# Reading an antibody interface on a Streptomyces carrier domain

A leucine on one helix of the target, a carrier domain-containing protein from Streptomyces, meets both chains of the antibody Fv studied here. All structures and outcomes below come from computation, and no affinity has been measured.

Target: MNNSLDAVLETYGKVVGTSEVGAESDFFEIGGHSLLVMEVISVLRAEHGVTVPARQFLTDARAQAVAAACVAVEDA

Starting Fv: VH: QITLKESGPTLVKPTQTLTLTCSFSGFSADDENVLLGWIRQPPGKALEWLALILLGEPDFHTTSLKTRLTISKDTSKNQVVLTMTNMDPVDTATYYCARIYLDDSGGANGVDIWGQGTTVTVSS VL: ELVLTQPPSVSAAPGQKVTISCSGSSSNIGRVHISWYQQLPGTAPKLLIYDDNKRPSGIPDRFSGSKSGTSATLGITGLQTGDEADYYCGTFVDSERMVVFGGGTELTVL

Modelled complex:
């Protein structure tokens, strides 16, 4: 959990361009939008080795909720 | 191959509750990336979104008219149901079942599958 | 709140090119993906373009989409009489959990 939450917090900050990100930060409330959702998922996969379904941002975009939905990228 | 079919009454009196059912086939009811919903079109007018529901888990749904609309799913029957209370003549429209697919890269594909529509007339 | 505005009608001759615009109520159209729908007379709409510029399988490449900061555009080349239809832009706004459609554009081929 801590690795996924750290990954999401870092990714939110990077993609939105802010340092003011905590576990309760909602991606859309901190300045995220639909086009940036794709970037968050891509960065999480490429830089942190986890993936999260896009629907997670529909149901709960808080960093801790997104982190709880992360799973390790499967090696094909 | 993929189909959505609307069913329900074609004539409803003012103040009554409308219940429409969308029966779907050709894709999995467990697909976590599928939103199903309802869009209506009054005669000669523009498309208007009504409701969406996520087929898979978790339980997510949203409506444009929160006090009048309820959307639910019965995945064992491959059905999604819209309930709309307090019908009025201005609600006369063709009602479409609609599918939105969320692709693996996080984008929404728009409404990629439409039902044929069912025309509902609200008249005393 | 996003409102999508389209011209009420456009026309062009067979074989020509036409464009149909879709403008956001503000610069926020650059924050969403735009889709386009064709509605032939008496039928349900059909998806033509998604994700601003992608075509689903079965849609010929004479239909194209583009988007810039404040507007999106549907382009149709090699117009055919069978292209007479209403055209709608639309978007799914996941941050507000809603679907928005433009008012529609009637294309006449004459």
């Amino acid at each position: 959990m801590n690795n996924s939450l750290d990954a999401v917090l870092e990714t939110y900050g990077k993609v939105v361009g802010t340092s003011e990100v905590g576990a309760e930060s909602d991606f859309f409330e901190i300045g995220g939008h639909s086009l940036l959702v794709m970037e968050v998922i891509s960065v999480l996969r490429a830089e942190h080795g986890v993936t999260v379904p896009a629907r997670q941002f529909l149901t709960d975009a808080r960093a801790q909720a997104v982190a709880a939905a992360c799973v390790a990228v499967e090696d094909a | 191959q993929i189909t959505l079919k609307e069913s329900g009454p074609t004539l409803v009196k003012p103040t009554q509750t409308l219940t429409l059912t969308c029966s779907f086939s050709g894709f999995s009811a467990d697909d976590e990336n599928v939103l199903l919903g309802w869009i209506r079109q009054p005669p000669g007018k523009a498309l208007e979104w009504l409701a969406l529901i996520l087929l898979g888990e978790p339980d997510f749904h949203t409506t444009s008219l929160k006090t009048r609309l309820t959307i639910s799913k019965d995945t064992s029957k491959n059905q999604v149901v819209l309930t709309m209370t307090n019908m009025d003549p201005v609600d006369t429209a063709t009602y479409y079942c609609a599918r939105i697919y969320l692709d693996d890269s996080g984008g929404a594909n728009g409404v990629d599958i439409w039902g044929q529509g069912t025309t509902v007339t609200v008249s005393s | 709140e996003l409102v999508l505005t389209q011209p009420p009608s456009v026309s062009a001759a067979p074989g020509q090119k036409v464009t149909i615009s879709c403008s956001g109520s503000s610069s926020n159209i650059g924050r969403v993906h735009i889709s386009w729908y064709q509605q032939l007379p008496g039928t349900a709409p059909k998806l033509l373009i998604y994700d601003d510029n992608k075509r689903p399988s079965g849609i010929p490449d004479r239909f194209s989409g583009s988007k810039s900061g404040t507007s999106a555009t549907l382009g149709i080349t090699g117009l055919q009489t069978g292209d007479e239809a209403d055209y709608y832009c639309g978007t799914f706004v996941d941050s507000e959990r809603m679907v928005v459609f433009g008012g529609g554009t009637e294309l006449t081929v004459l």

Binder residues are marked VH or VL and numbered sequentially along each chain, while unmarked residues belong to the target. That leucine is L58, with R55 and T59 nearby. VL also reaches F28, H33, S34, L35 and M38. Each candidate is built from and compared with the template, the best design so far.

## VL R97A

Problem: VL R97 in CDR-L3 hydrogen-bonds to the backbone of L58 and T59. What does alanine do here?

Solution: Predicted binding is reduced, and the pose becomes uncertain. A methyl group cannot supply those bonds, which probably explains the loss.

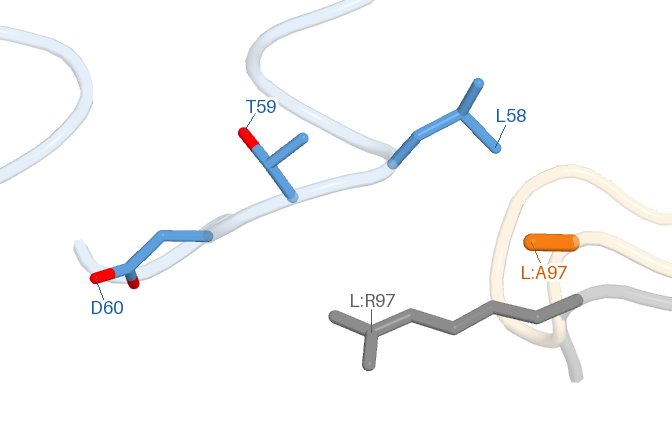
VL R97A overlaid on the template pose, with the old side chain gray, the new one orange and target L58, T59 and D60 blue. Here and below, any dashes link polar atoms that lie close in one sampled model; a bond that most other predictions lack is treated as absent in the text.

## VH P58D

Problem: VH P58 in CDR-H2 rests against T59. How does aspartate compare?

Solution: Predicted binding is improved, and this candidate becomes the template. Aspartate also rests against T59, so the contacts leave the gain unexplained.

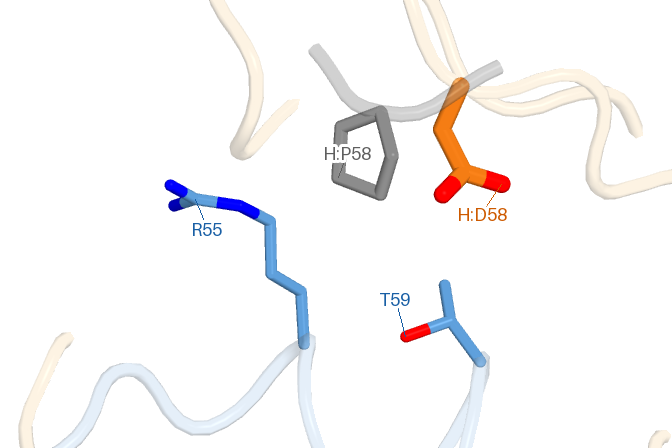
VH P58D beside R55 and T59.

## VH L54R

Problem: VH L54 in CDR-H2 only grazes T59. What if it becomes arginine?

Solution: The predicted effect is strongly negative, with no reliable pose. A long, positive side chain may be unwelcome near R55.

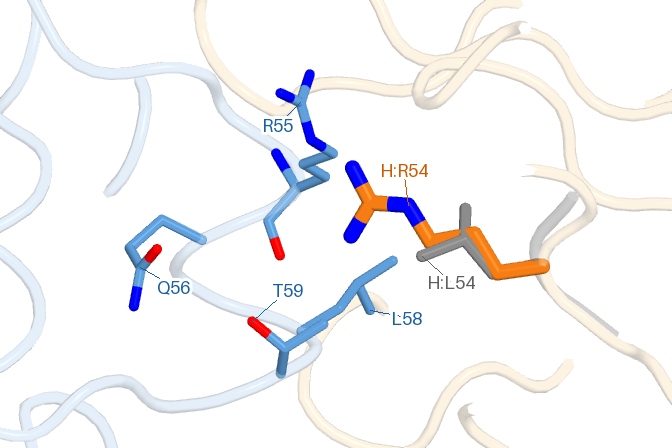
VH L54R overlaid on the template pose near R55, Q56, L58 and T59.

## VH L54A

Problem: What if the same leucine, with its faint T59 contact, shrinks to alanine?

Solution: Predicted binding is greatly reduced, and placement is unclear. Since both larger and smaller replacements suffer, leucine may help shape the binding surface.

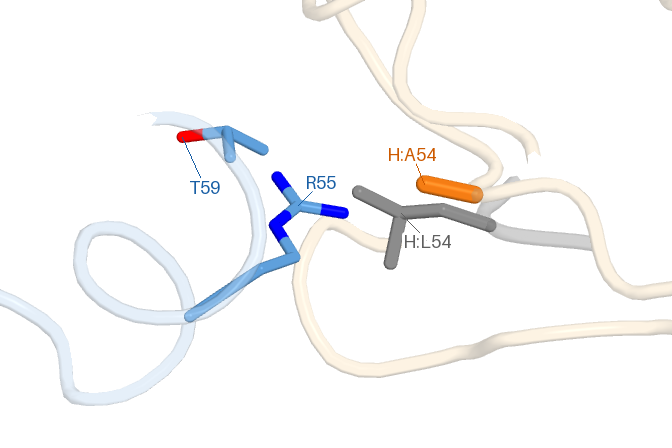
VH L54A beside R55 and T59.

## VH N33Q

Problem: VH N33 in CDR-H1 brushes R55. What follows from lengthening it to glutamine?

Solution: The mutation is predicted to be harmful and leaves the pose in doubt. The extra methylene may misplace the amide.

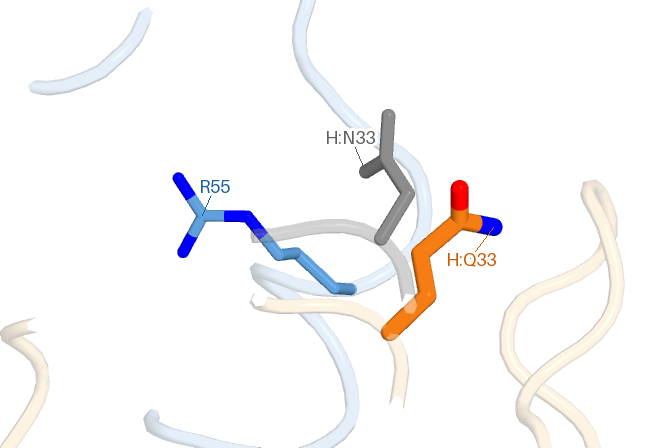
VH N33Q beside R55.

## VL R31Y

Problem: VL R31 in CDR-L1 lies against H33, on a target loop. How does tyrosine fare?

Solution: Predicted binding is sharply reduced. No dependable pose emerges, perhaps because a rigid ring cannot follow arginine's flexible path.

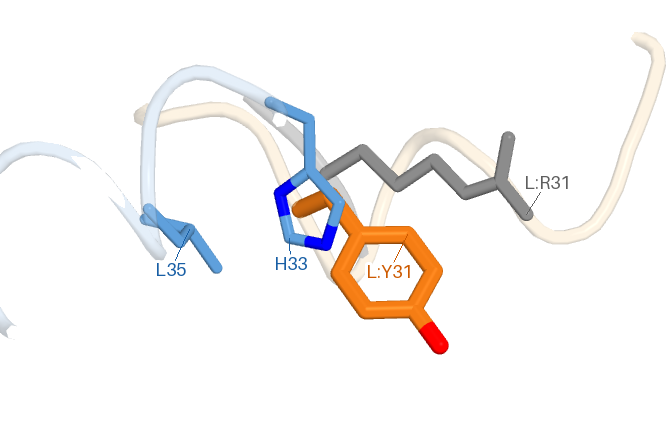
VL R31Y overlaid on the template pose near H33 and L35.

## VL R97L

Problem: In the current template, VL R97 touches L58 and hydrogen-bonds to the backbone of F57 and L58. What does leucine change?

Solution: The predicted effect is strongly negative, and the complex is poorly defined. Leucine's nonpolar bulk apparently cannot replace the hydrogen bonds.

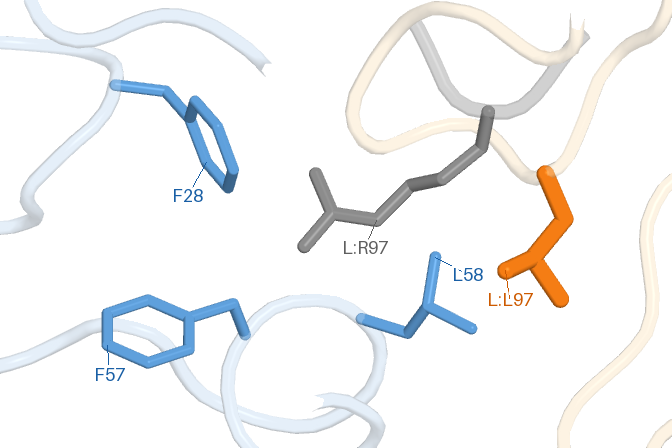
VL R97L overlaid on the template pose near F28, F57 and L58.

## VL R31I

Problem: What happens when isoleucine replaces VL R31 against H33?

Solution: This is predicted to be very harmful, leaving the pose unsettled. Taken with tyrosine, it suggests that arginine's reach or charge matters.

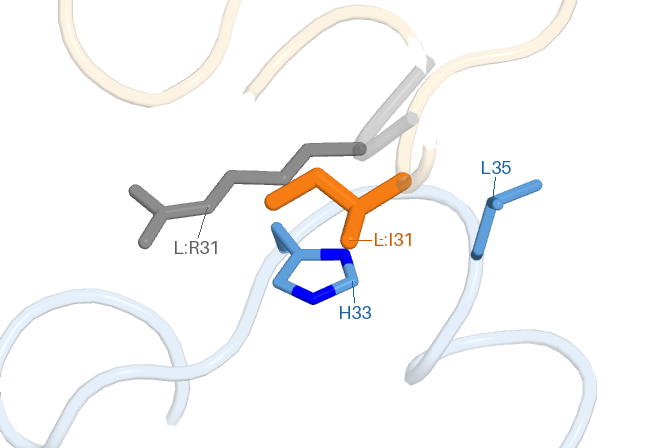
VL R31I overlaid on the template pose near H33 and L35.

## VL F92I

Problem: VL F92 in CDR-L3 presses against L58. How does isoleucine, also hydrophobic, compare?

Solution: Predicted binding is greatly reduced, with no trustworthy placement. A shorter, branched side chain probably cannot cover L58 as the ring does.

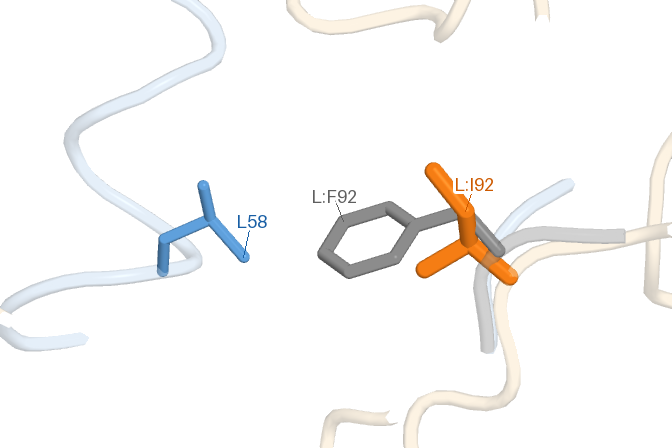
VL F92I overlaid on the template pose near L58.

## VL V32T

Problem: VL V32 in CDR-L1 just reaches L35. What does threonine's hydroxyl do?

Solution: Predicted binding is essentially unchanged, and the template keeps valine. Threonine skims S34 and L35, and its similar shape likely makes it tolerable.

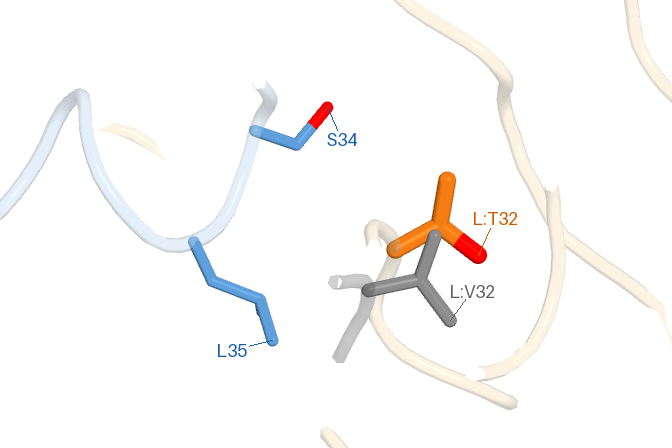
VL V32T beside S34 and L35.

## VH E32L

Problem: VH E32 in CDR-H1 lies against R55 and forms a salt bridge with it. What if it becomes leucine?

Solution: The mutation is predicted to be very harmful. The pose is uncertain, plausibly because R55 loses a negatively charged partner.

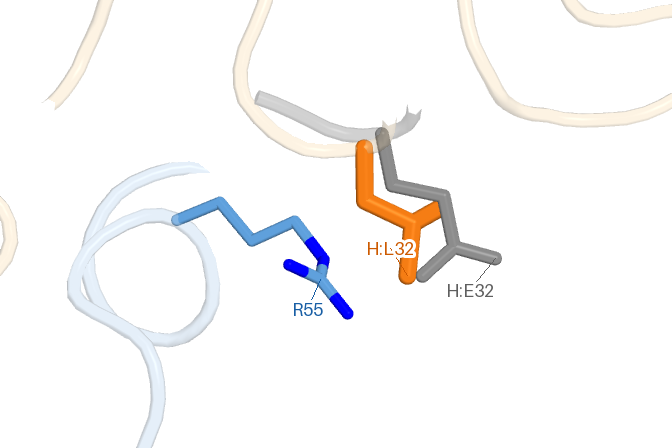
VH E32L overlaid on the template pose near R55.

## VL R97F

Problem: VL R97 contacts L58 and bonds to the F57 and L58 backbone. How does phenylalanine fare there?

Solution: Predicted binding is greatly reduced, without a clear pose. Alanine, leucine and phenylalanine all lack arginine's charge and side-chain hydrogen-bond donors, the likely common cause.

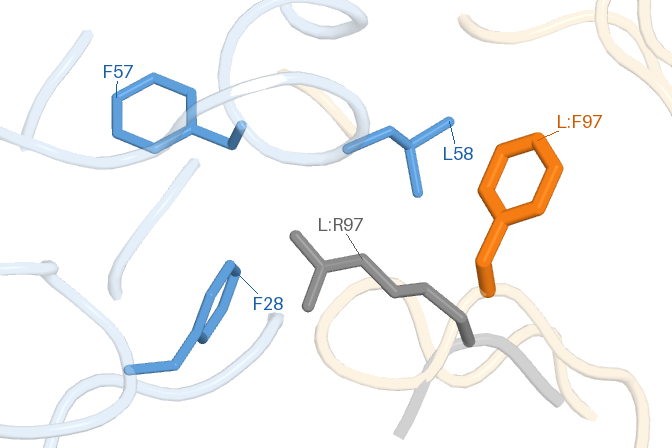
VL R97F overlaid on the template pose near F28, F57 and L58.

## VH L35W + VL F92W

Problem: VH L35 in CDR-H1 and VL F92 both touch L58. What if each becomes tryptophan?

Solution: The predicted effect is strongly negative, and placement is unreliable. The larger rings may crowd L58, though neither can be blamed individually.

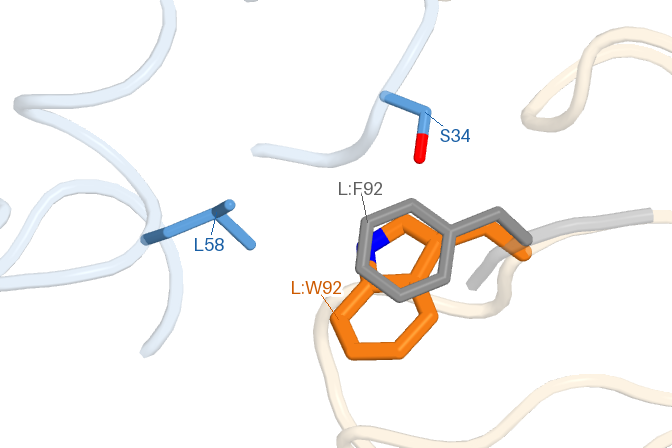
VL F92W overlaid on the template pose near S34 and L58.

## VH D58G

Problem: VH D58 sits against T59. What does removing its side chain do?

Solution: Predicted binding is reduced, and the pose is doubtful. Glycine may loosen the loop or give up a useful charge near R55.

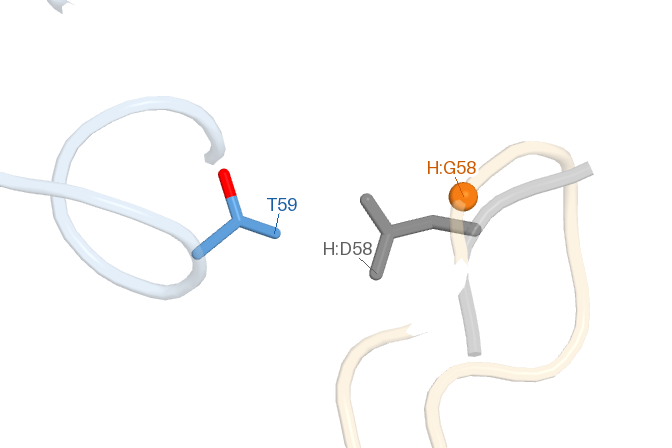
VH D58G beside T59.

## VH F60L

Problem: VH F60 in CDR-H2 covers L58 and T59. How does leucine compare?

Solution: It is predicted to be very harmful, and no firm pose results. As at VL F92, a broad ring seems to suit L58 better than a smaller aliphatic group.

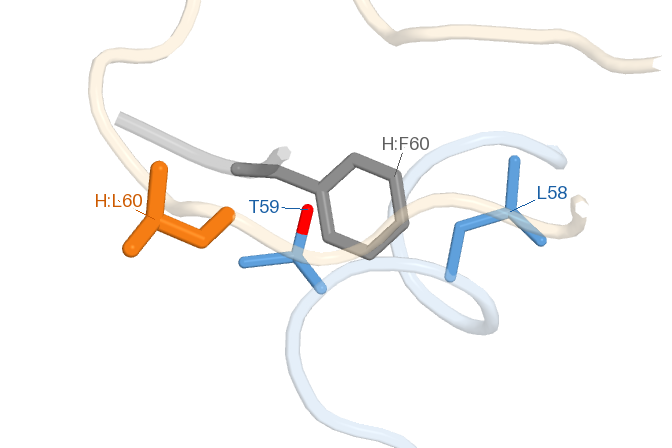
VH F60L beside L58 and T59.

## VL D94F

Problem: VL D94 in CDR-L3 touches F28 and S34 and hydrogen-bonds to S34. What does phenylalanine do here?

Solution: Predicted binding is greatly improved, making this the template. The ring keeps both neighbors and adds V37 and L58, while a hydrogen bond to S34 now involves backbone. Elsewhere, VH L54 meets R55, and VL R31 gains a backbone-to-backbone bond with L35. The ring probably buries a hydrophobic patch that aspartate leaves open.

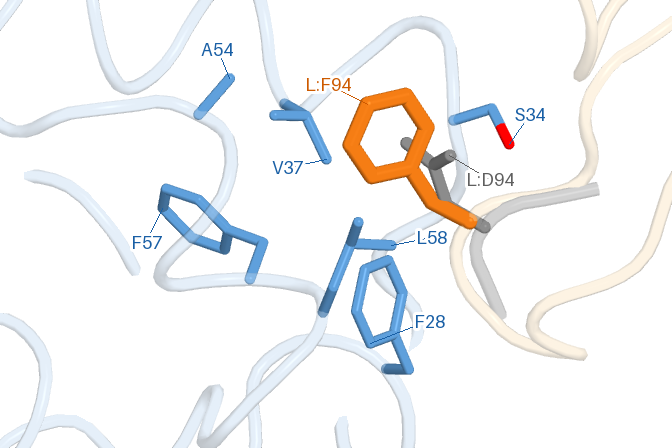
VL D94F among F28, S34, V37, A54, F57 and L58.

## VH D58S + VL S95L

Problem: VH D58 contacts T59, and VL S95 in CDR-L3 contacts F28. What if they become serine and leucine, respectively?

Solution: The predicted effect is negative. Serine scarcely reaches T59, while leucine keeps F28 without adding a partner. Losing aspartate may matter, but the mutations cannot be separated.

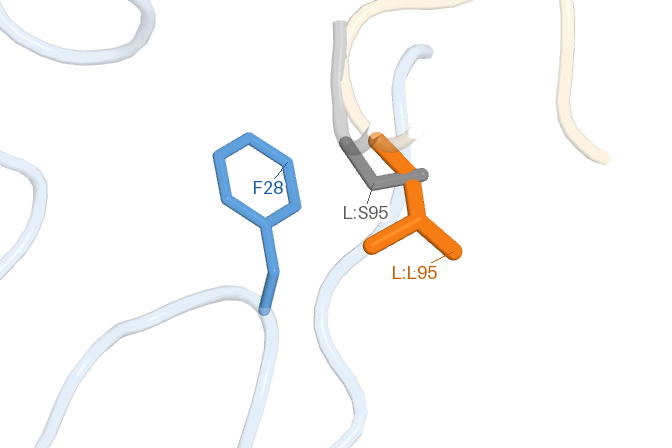
VL S95L beside F28.

## VL H33F + VL F94Y

Problem: VL H33 in CDR-L1 meets L35 and M38, while VL F94 touches F28, S34, V37 and L58. What follows from changing them to phenylalanine and tyrosine, respectively?

Solution: Predicted binding is improved, and both mutations are kept. VL F33 retains L35 and M38, and VL Y94 adds F57 to its position's existing contacts. VL R97 now touches F28, while VL R31 loses its backbone bond with L35. A less polar ring against L35 and M38 may help, as may tyrosine's reach, but neither effect is isolated.

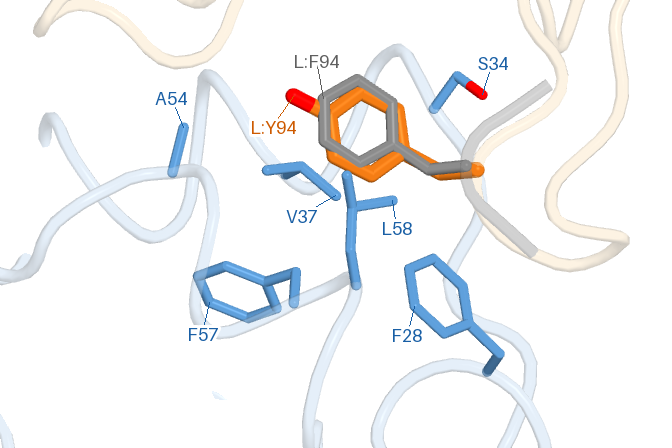
VL F94Y among F28, S34, V37, A54, F57 and L58.

## VH P58D + VL H33F + VL D94Y

The best design in the series carries these mutations relative to the start. Its predicted binding is greatly improved, and its interface is modelled with confidence.

Final Fv: VH: QITLKESGPTLVKPTQTLTLTCSFSGFSADDENVLLGWIRQPPGKALEWLALILLGEDDFHTTSLKTRLTISKDTSKNQVVLTMTNMDPVDTATYYCARIYLDDSGGANGVDIWGQGTTVTVSS VL: ELVLTQPPSVSAAPGQKVTISCSGSSSNIGRVFISWYQQLPGTAPKLLIYDDNKRPSGIPDRFSGSKSGTSATLGITGLQTGDEADYYCGTFVYSERMVVFGGGTELTVL

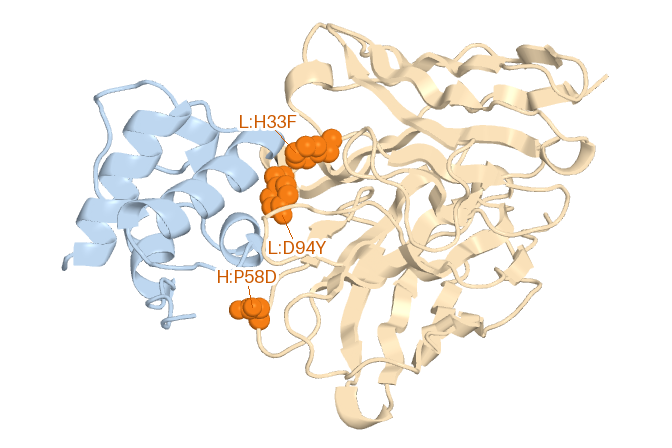
The whole final complex, with the target pale blue, the binder pale orange and side chains that differ from the start as orange spheres.

## What the predictions favor

Around L58, the predictions favor a fitted hydrophobic lining of VH L35, VH F60 and VL F92, with arginine at VL 97 bonding to the target backbone. An aromatic residue at VL 94, spanning F28, S34, V37 and L58, gives the largest predicted gain. Tyrosine there ranks best when paired with phenylalanine at VL 33, against L35 and M38.

Around R55, they favor acidic and polar partners. In the final model, VH E32 and VH D58 form salt bridges with it and VH N33 adds a hydrogen bond, while VH L54 and VH L102 lie alongside. Arginine is preferred at VL 31, against H33, whereas VL 32 tolerates threonine.

The predictions argue against hydrophobic replacements for VH E32, VL R31 or VL R97, against trading the rings around L58 for aliphatic side chains, and against paired tryptophans there. They also favor keeping VH L54 and VH N33, which show that even a faint contact can belong to a position sensitive to mutation.